A site made largely of loops asks a binder to cover exposed hydrophobic side chains while accommodating the polar backbone between them. The Holliday junction resolvase RecU from Spiroplasma posed this problem to an 81-residue helical minibinder.

Target sequence: MHLPNNRGMFLETLLNYTIQKYFDHNIGLFFKRVVNIIPLEKNQHIITKSYFKEKTGCDYYGLYQGHYIEFEAKETNQQKFNLNNIKAHQLKQLALVKKHHGISFIIIYFHYYDRYFILSYQKLTEWIKLIPTKQIPVSFFEENGYELFLTLPNFLDFKPVLNQLINCI

Starting binder: MPRTERETELGKYLFRLLVSLDKGQVTEDEGLEALDDFARENGYSPEEVEDVARDYFPGSDDAVRRLQAVVRRFAREARAR

A model of the two together, with the target as the first chain:
């Protein structure tokens, strides 16, 4: 019997376990950004109607060794990553984080290759400025990014990449 | 100390099993069958499975409890063979 694929939720679930491990071991303080709701009706202490406030920022943010960190997690079933999967407000946030001397990047999971990469916002902008296609091949992530591996005990341990990115500031 | 490549691959599988149980995509019986097939196909002993599960999936949340229940059943049945 083969286990089912958990598309779209596997990377997020993996990262949630990783940031919990970081919290438990005092390595760093990271959060998954919560979805804000606007209550419309309530009965005593129970909200009976609501709507979702528009998201701002990226899915994950945190503090590591005094540095502000923010990143977006994306997955693809394709052999190339489509830039259109990164929303305009997410790109704007990554840019603002970098402008304010934080560390901003994306994490990409390629289901086809079963491979994970970090690409810094700076390297992402190099593609956007220089290459007319919005389809980024895995070779760009290999050459300009940092590959991550599922390992124990921290699952998708991105701490070593944070250390490298900090040294580049 | 880094874990061996063998233990890392087992850990990846156990994590997939944990997620599949937590999301209700497999039952505990189906998870047991999947783990037994995986361990047999790749030559993992019940001791190896127990060690990785204990060392890297500690805790008391529902997902971990379900994974540990499946691992205990697997190890018991594998030793009885």
């Amino acid at each position: 019997m083969h286990l089912p694929n958990n598309r779209g939720m596997f990377l997020e679930t993996l990262l949630n376990y990783t940031i919990q491990k970081y919290f438990d071991h005092n390595i760093g303080l990271f959060f998954k950004r919560v979805v804000n709701i606007i209550p419309l009706e309530k009965n005593q202490h129970i909200i009976t109607k609501s709507y979702f406030k528009e998201k701002t920022g990226c899915d994950y943010y945190g503090l590591y060794q005094g540095h502000y960190i923010e990143f977006e997690a994306k997955e693809t079933n394709q052999q190339k990553f489509n830039l259109n999967n990164i929303k305009a407000h997410q790109l704007k946030q990554l840019a603002l984080v970098k402008k304010h001397h934080g560390i901003s990047f994306i994490i990409i999971y390629f289901h086809y290759y079963d491979r994970y990469f970090i690409l810094s916002y700076q390297k992402l902008t190099e593609w956007i400025k220089l290459i007319p296609t919005k389809q980024i091949p895995v070779s760009f992530f290999e050459e300009n990014g940092y590959e991550l591996f599922l390992t124990l005990p921290n699952f998708l341990d991105f701490k070593p990449v944070l250390n490298q990115l900090i040294n580049c500031i | 100390m880094p874990r061996t490549e063998r233990e890392t691959e087992l850990g990846k599988y156990l994590f997939r099993l944990l997620v599949s149980l937590d999301k209700g995509q497999v039952t505990e019986d189906e998870g047991l069958e999947a783990l037994d097939d995986f361990a047999r196909e790749n030559g993992y002993s019940p001791e190896e499975v127990e060690d990785v599960a204990r060392d890297y999936f500690p805790g008391s949340d529902d997902a971990v409890r379900r994974l540990q229940a499946v691992v205990r059943r697997f190890a018991r049945e594998a030793r009885a063979r």

All structures and binding changes described here were computed, and none was measured experimentally.

In the starting model, binder helix 1 lay against the target's N-terminal loop, the helix bearing T13, L14 and Y17, and the loop from L150 to F155. Helix 2 met target M1 and L3, and helix 3 met target L152 and P153. Each design was made from the best one so far, called the template, and compared with it. All mutations were in the binder.

The predicted effect of Y13F and Y56F on target engagement was negligible, and the template stayed. Each mutation removed a hydroxyl but kept a ring. F13 in helix 1 still touched target L3, while F56 in helix 3 kept target L152 and exchanged P153 for F155. Binder R16 lost its contacts with target L3. Neither hydroxyl appeared essential.

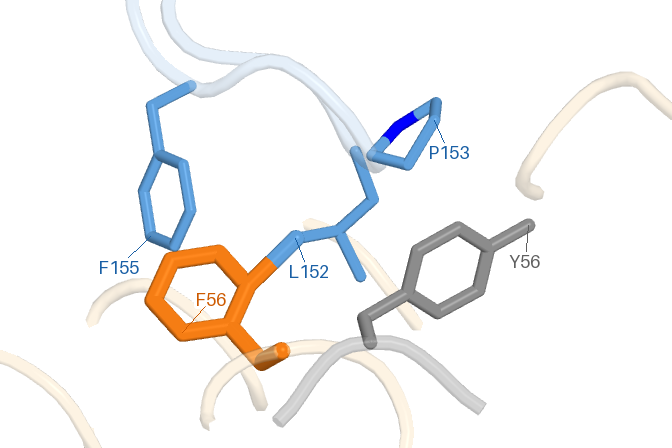
Y56F beside target L152, P153 and F155, with the old side chain gray, the new one orange and target residues blue. The close-ups each come from a single predicted structure, whose polar contacts are dashed; the discussion ignores those that don't recur across predictions.

V19T with V26H was classed as affinity-reducing in the prediction. V19 in helix 1 had rested against target N6, and loop residue V26 had grazed target M1, L3 and P4. Both replacements added polarity, but the variant could not be placed reliably, so the cause remained open.

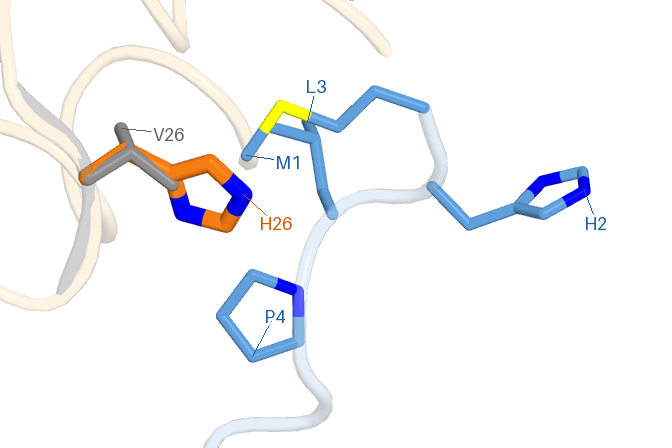
V26H overlaid on the template's pose, near target M1, H2, L3 and P4.

Following R16K and Q25V, the target was predicted to be bound about as well as by the template. R16 in helix 1 had packed against target L3 and F10 and hydrogen-bonded to the L3 backbone, whereas lysine only brushed them. Loop residue V25 kept target P4 but lost glutamine's bond to N6. A new bond from binder S20 to N6 may have compensated.

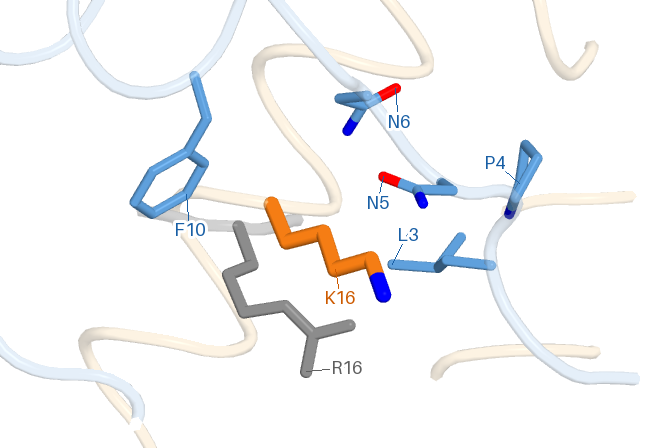
R16K with target L3, P4, N5, N6 and F10.

The computed effect of T8Q was a large improvement in engagement, making this the new template. Threonine in helix 1 had scarcely reached target L150 and T151. Glutamine packed against T151 and L152 and hydrogen-bonded to the L152 backbone, suggesting that its longer reach suited this loop. Elsewhere, binder S20, Q25 and D61 gained bonds to target N6, the N5 backbone and Y17, respectively, while binder R16 lost its bond to target L3.

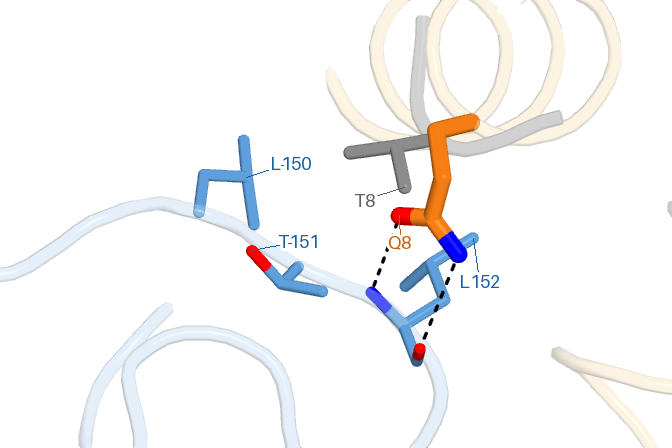
T8Q beside target L150, T151 and L152.

F15L was predicted to be strongly affinity-reducing. From helix 1, the phenylalanine had spanned target F10, T13, L14, Y17 and F155, but leucine reached only L14 and F155. Binder R16 also left target F10, and the recently gained bonds to target N5 and Y17 disappeared. Leucine seemed to cover this surface poorly in this pose.

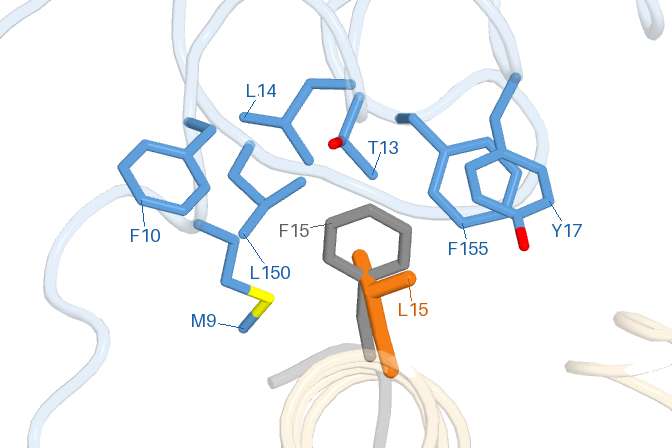
F15L among target F10, T13, L14, Y17 and F155.

After K23F and D37F, binding was expected to roughly match the template's, and neither was kept. Position 23 in helix 1 contacted target M9 with either side chain. In helix 2, F37 lost aspartate's hydrogen bond to the target M1 backbone and only skimmed M1 and H2, so that bond appeared dispensable in this combination.

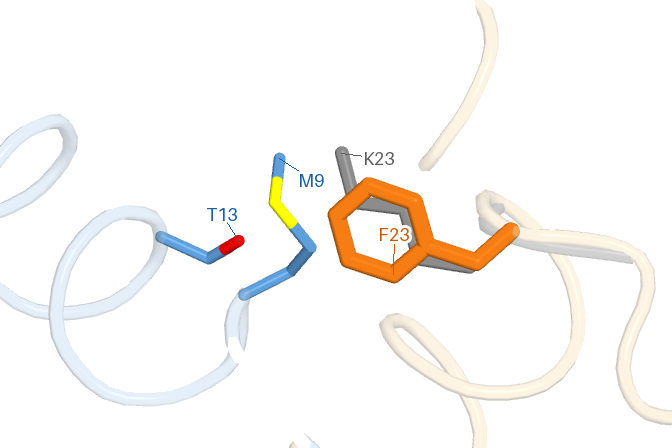
K23F near target M9 and T13.

R16K alone left modelled engagement comparable to the template's. In the Q8 background, arginine packed against target F10, hydrogen-bonded to Y109 and formed a salt bridge with D114. Lysine kept only the packing, and the bonds from binder S20 to target N6 and binder Q25 to target N5 were lost. These polar contacts apparently added little.

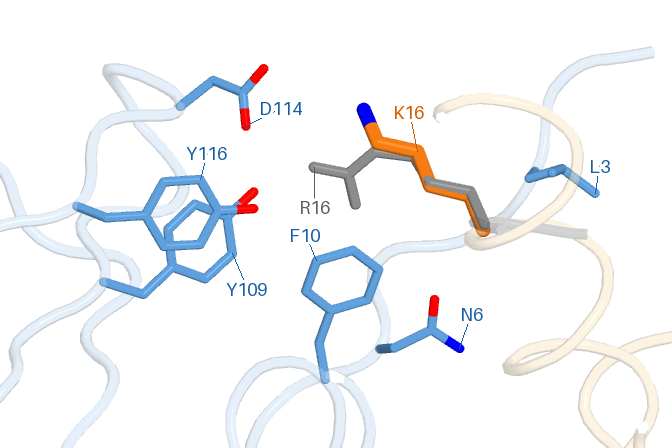
R16K with target F10, Y109, D114 and Y116.

K12E was classed as strongly affinity-reducing in the model. Lysine in helix 1 had lain against target L150, and the variant had no dependable placement. Glutamate shortens the hydrocarbon stretch and reverses the charge, and either could have mattered.

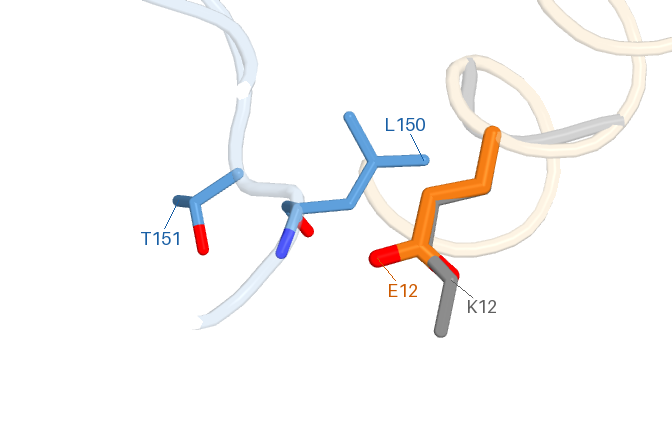
K12E overlaid on the template's pose, beside target L150 and T151.

Following Q8S and Q25R, the target was predicted to be bound far more weakly than by the template. Serine bonded to the target L150 backbone but gave up glutamine's contacts with T151 and L152. R25 retained target P4 and the N5 bond but lost N6, and binder D61 lost its bond to target Y17. Shortening position 8 was a plausible cause, given the T8Q result, although neither mutation was isolated.

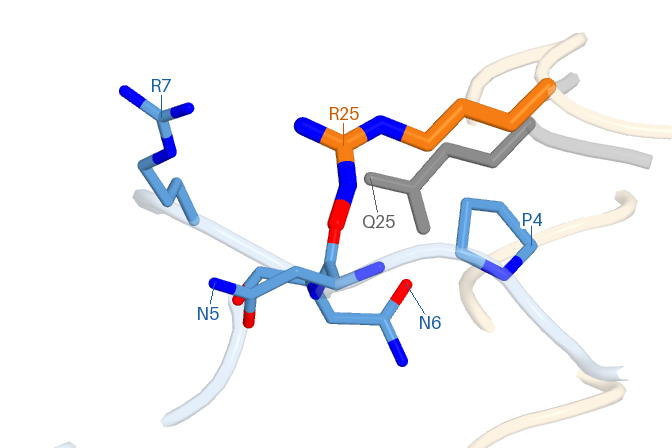
Q25R near target P4, N5, N6 and R7.

The predicted effect of A34I was improved engagement, and it joined Q8 in the template. Alanine in helix 2 had touched target M1 and L3, and isoleucine kept both while adding H2. The larger hydrophobic side chain probably covered the target's N-terminus more fully.

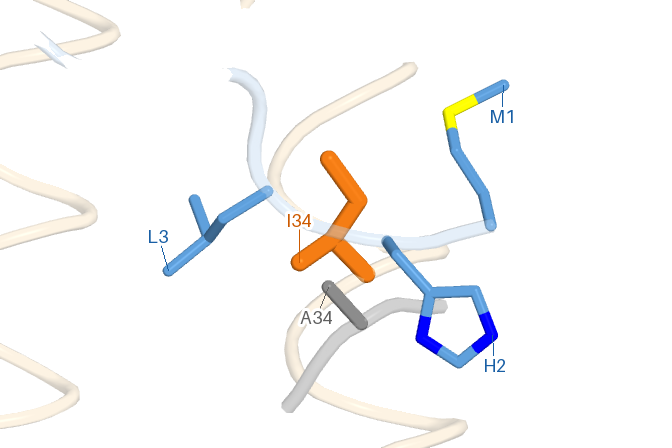
A34I beside target M1, H2 and L3.

E33D with D37F was computed to be strongly affinity-reducing. In helix 2, E33 had packed against target M1 and D37 had bonded to its backbone, but the variant gave no trustworthy arrangement. Because D37F had been tolerated earlier, suspicion fell on the shorter D33 or on disturbing both contacts together. The newly introduced I34 might also have changed what position 37 could accept.

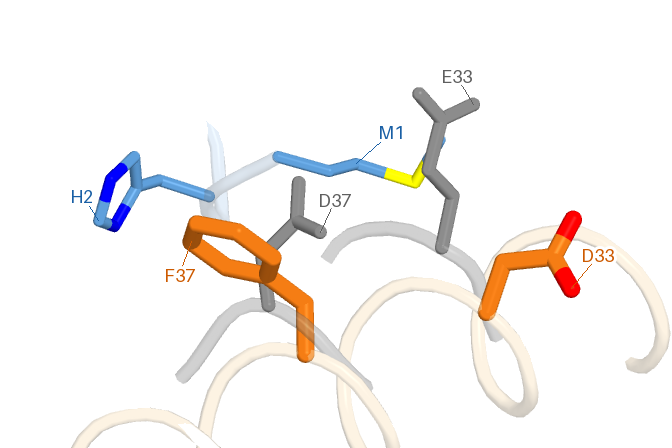
E33D and D37F with target M1 and H2.

After D61Q, binding was expected to be weaker than the template's. This loop position hydrogen-bonded to target Y17 with either side chain, but binder V64 lost its packing against Y17. That loss or the removal of the negative charge may have been responsible, since preserving the hydrogen bond was not enough.

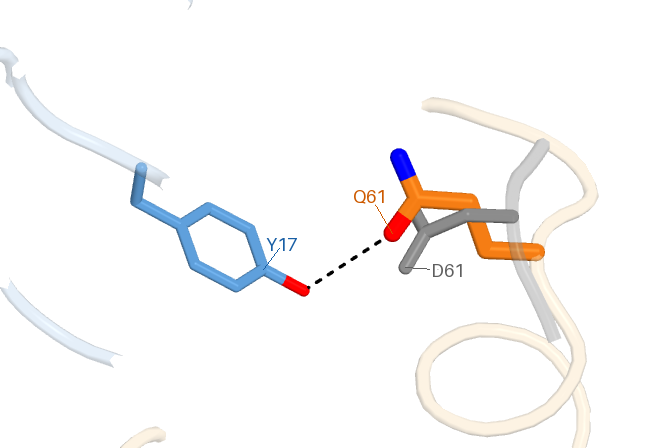
D61Q beside target Y17.

S20A had little predicted effect on engagement and was not kept. Serine in helix 1 had touched target P4 and bonded to N6, whereas alanine made only glancing contact with L3 and N6. As with R16K alone, the bond to N6 seemed expendable.

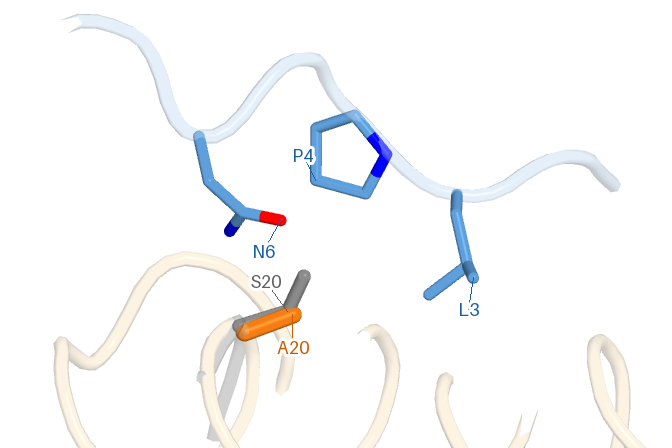
S20A near target L3, P4 and N6.

V19N was classed as affinity-reducing in the prediction. Valine had packed against target N6, F10 and T13. Asparagine kept F10 and hydrogen-bonded to T13, as binder K23 now did too. However, binder K12 lost a bond to the target L150 backbone, and binder Q25 lost its bonds to target N5 and N6. Together with the design containing V19T, this suggested a preference for a nonpolar side chain here.

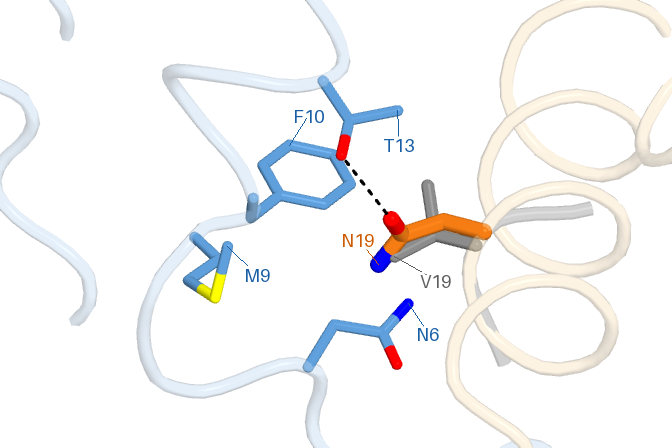
V19N among target N6, M9, F10 and T13.

Following G11Q, the target was predicted to be bound far less well than by the template. Glycine in helix 1 had lain just within reach of target L152. No reliable complex emerged to explain the loss, but there may have been no room for a long side chain.

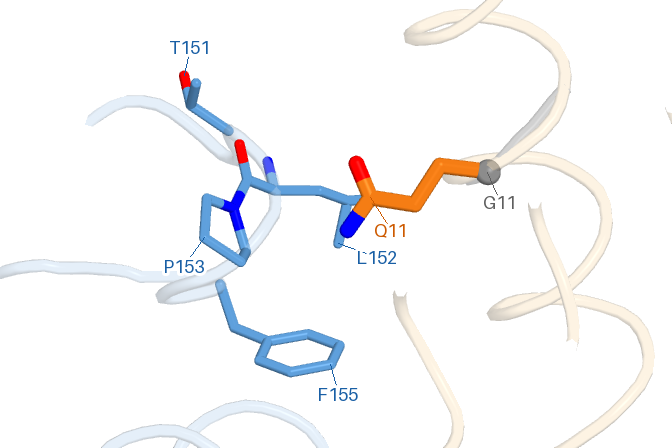
G11Q overlaid on the template's pose, near target T151, L152, P153 and F155.

The modelled effect of F15I with S20H was a large improvement in engagement, and both entered the template. The binder shifted on the target. I15 touched target L150 and F155, leaving F10 and the helix that phenylalanine had covered, while H20 packed against target L3 and P4 without serine's bond to N6. Binder Q8 gained a bond to target T151, binder R16 exchanged target F10 and Y109 for M9 and L150, and binder K12 lost its bond to L150. Since F15L had fared badly, the gain probably reflected the new fit more than a smaller residue 15, and neither mutation could be credited alone.

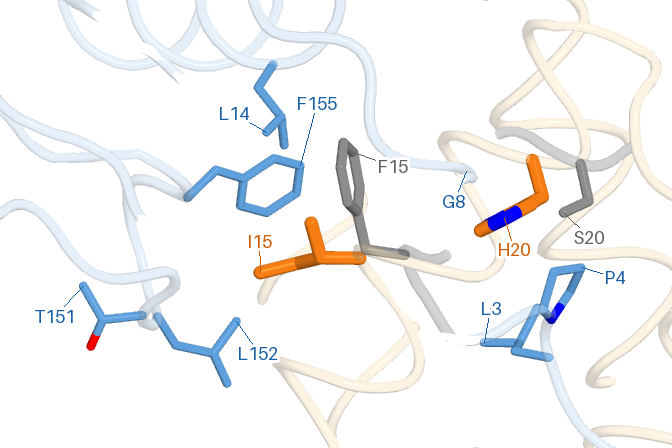
F15I and S20H with target L3, P4, L14, L152 and F155.

I15Y with K23A was predicted to be strongly affinity-reducing. I15 had contacted target L150 and F155, and K23 had come to rest against target F10. The variant could not be positioned with confidence. A bulky, more polar ring might not have suited the shifted pose, or alanine might have left F10 uncovered.

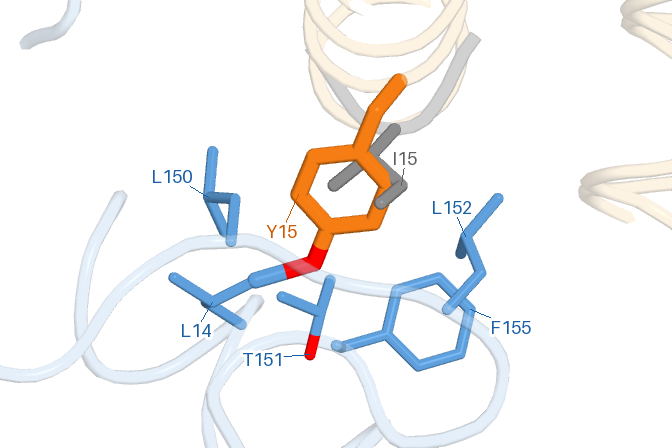
I15Y among target L14, L150, L152 and F155.

The best design overall carried T8Q, F15I, S20H and A34I. Its interface was modelled with confidence, and its predicted binding was far better than that of the starting design.

Final binder: MPRTEREQELGKYLIRLLVHLDKGQVTEDEGLEILDDFARENGYSPEEVEDVARDYFPGSDDAVRRLQAVVRRFAREARAR

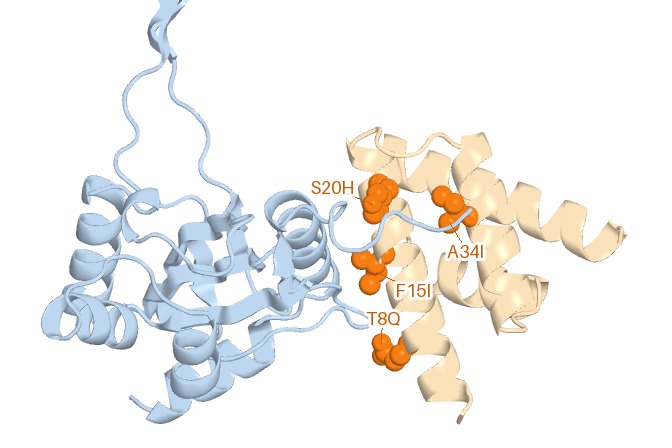
The final complex, with the target pale blue, the binder pale orange and the side chains changed from the start as orange spheres.

The predictions favored a binder whose first helix bridged the target's N-terminal region and its L150 to F155 loop. Against that loop, they favored glutamine at binder position 8 to reach the backbone, glycine at 11 and lysine at 12. Isoleucine at 15 was favored together with histidine at 20, which lay against target L3 and P4. Nonpolar V19 covered target M9, F10, T13 and L14, while the rings of binder Y56 and F57 met target L152. At the target's N-terminus, the models preferred isoleucine to alanine at 34, with binder E33 and D37 holding M1, and beside target Y17 they preferred aspartate to glutamine at 61.

The predictions argued against a long side chain at 11, an acid at 12, a polar residue at 19 and leucine alone at 15. Paired mutations also cast doubt on a short residue at 8, on changing 33 and 37 together, and on combining tyrosine at 15 with alanine at 23. Several hydrogen bonds were lost at little predicted cost, whereas every improvement came with new packing against the target's loops.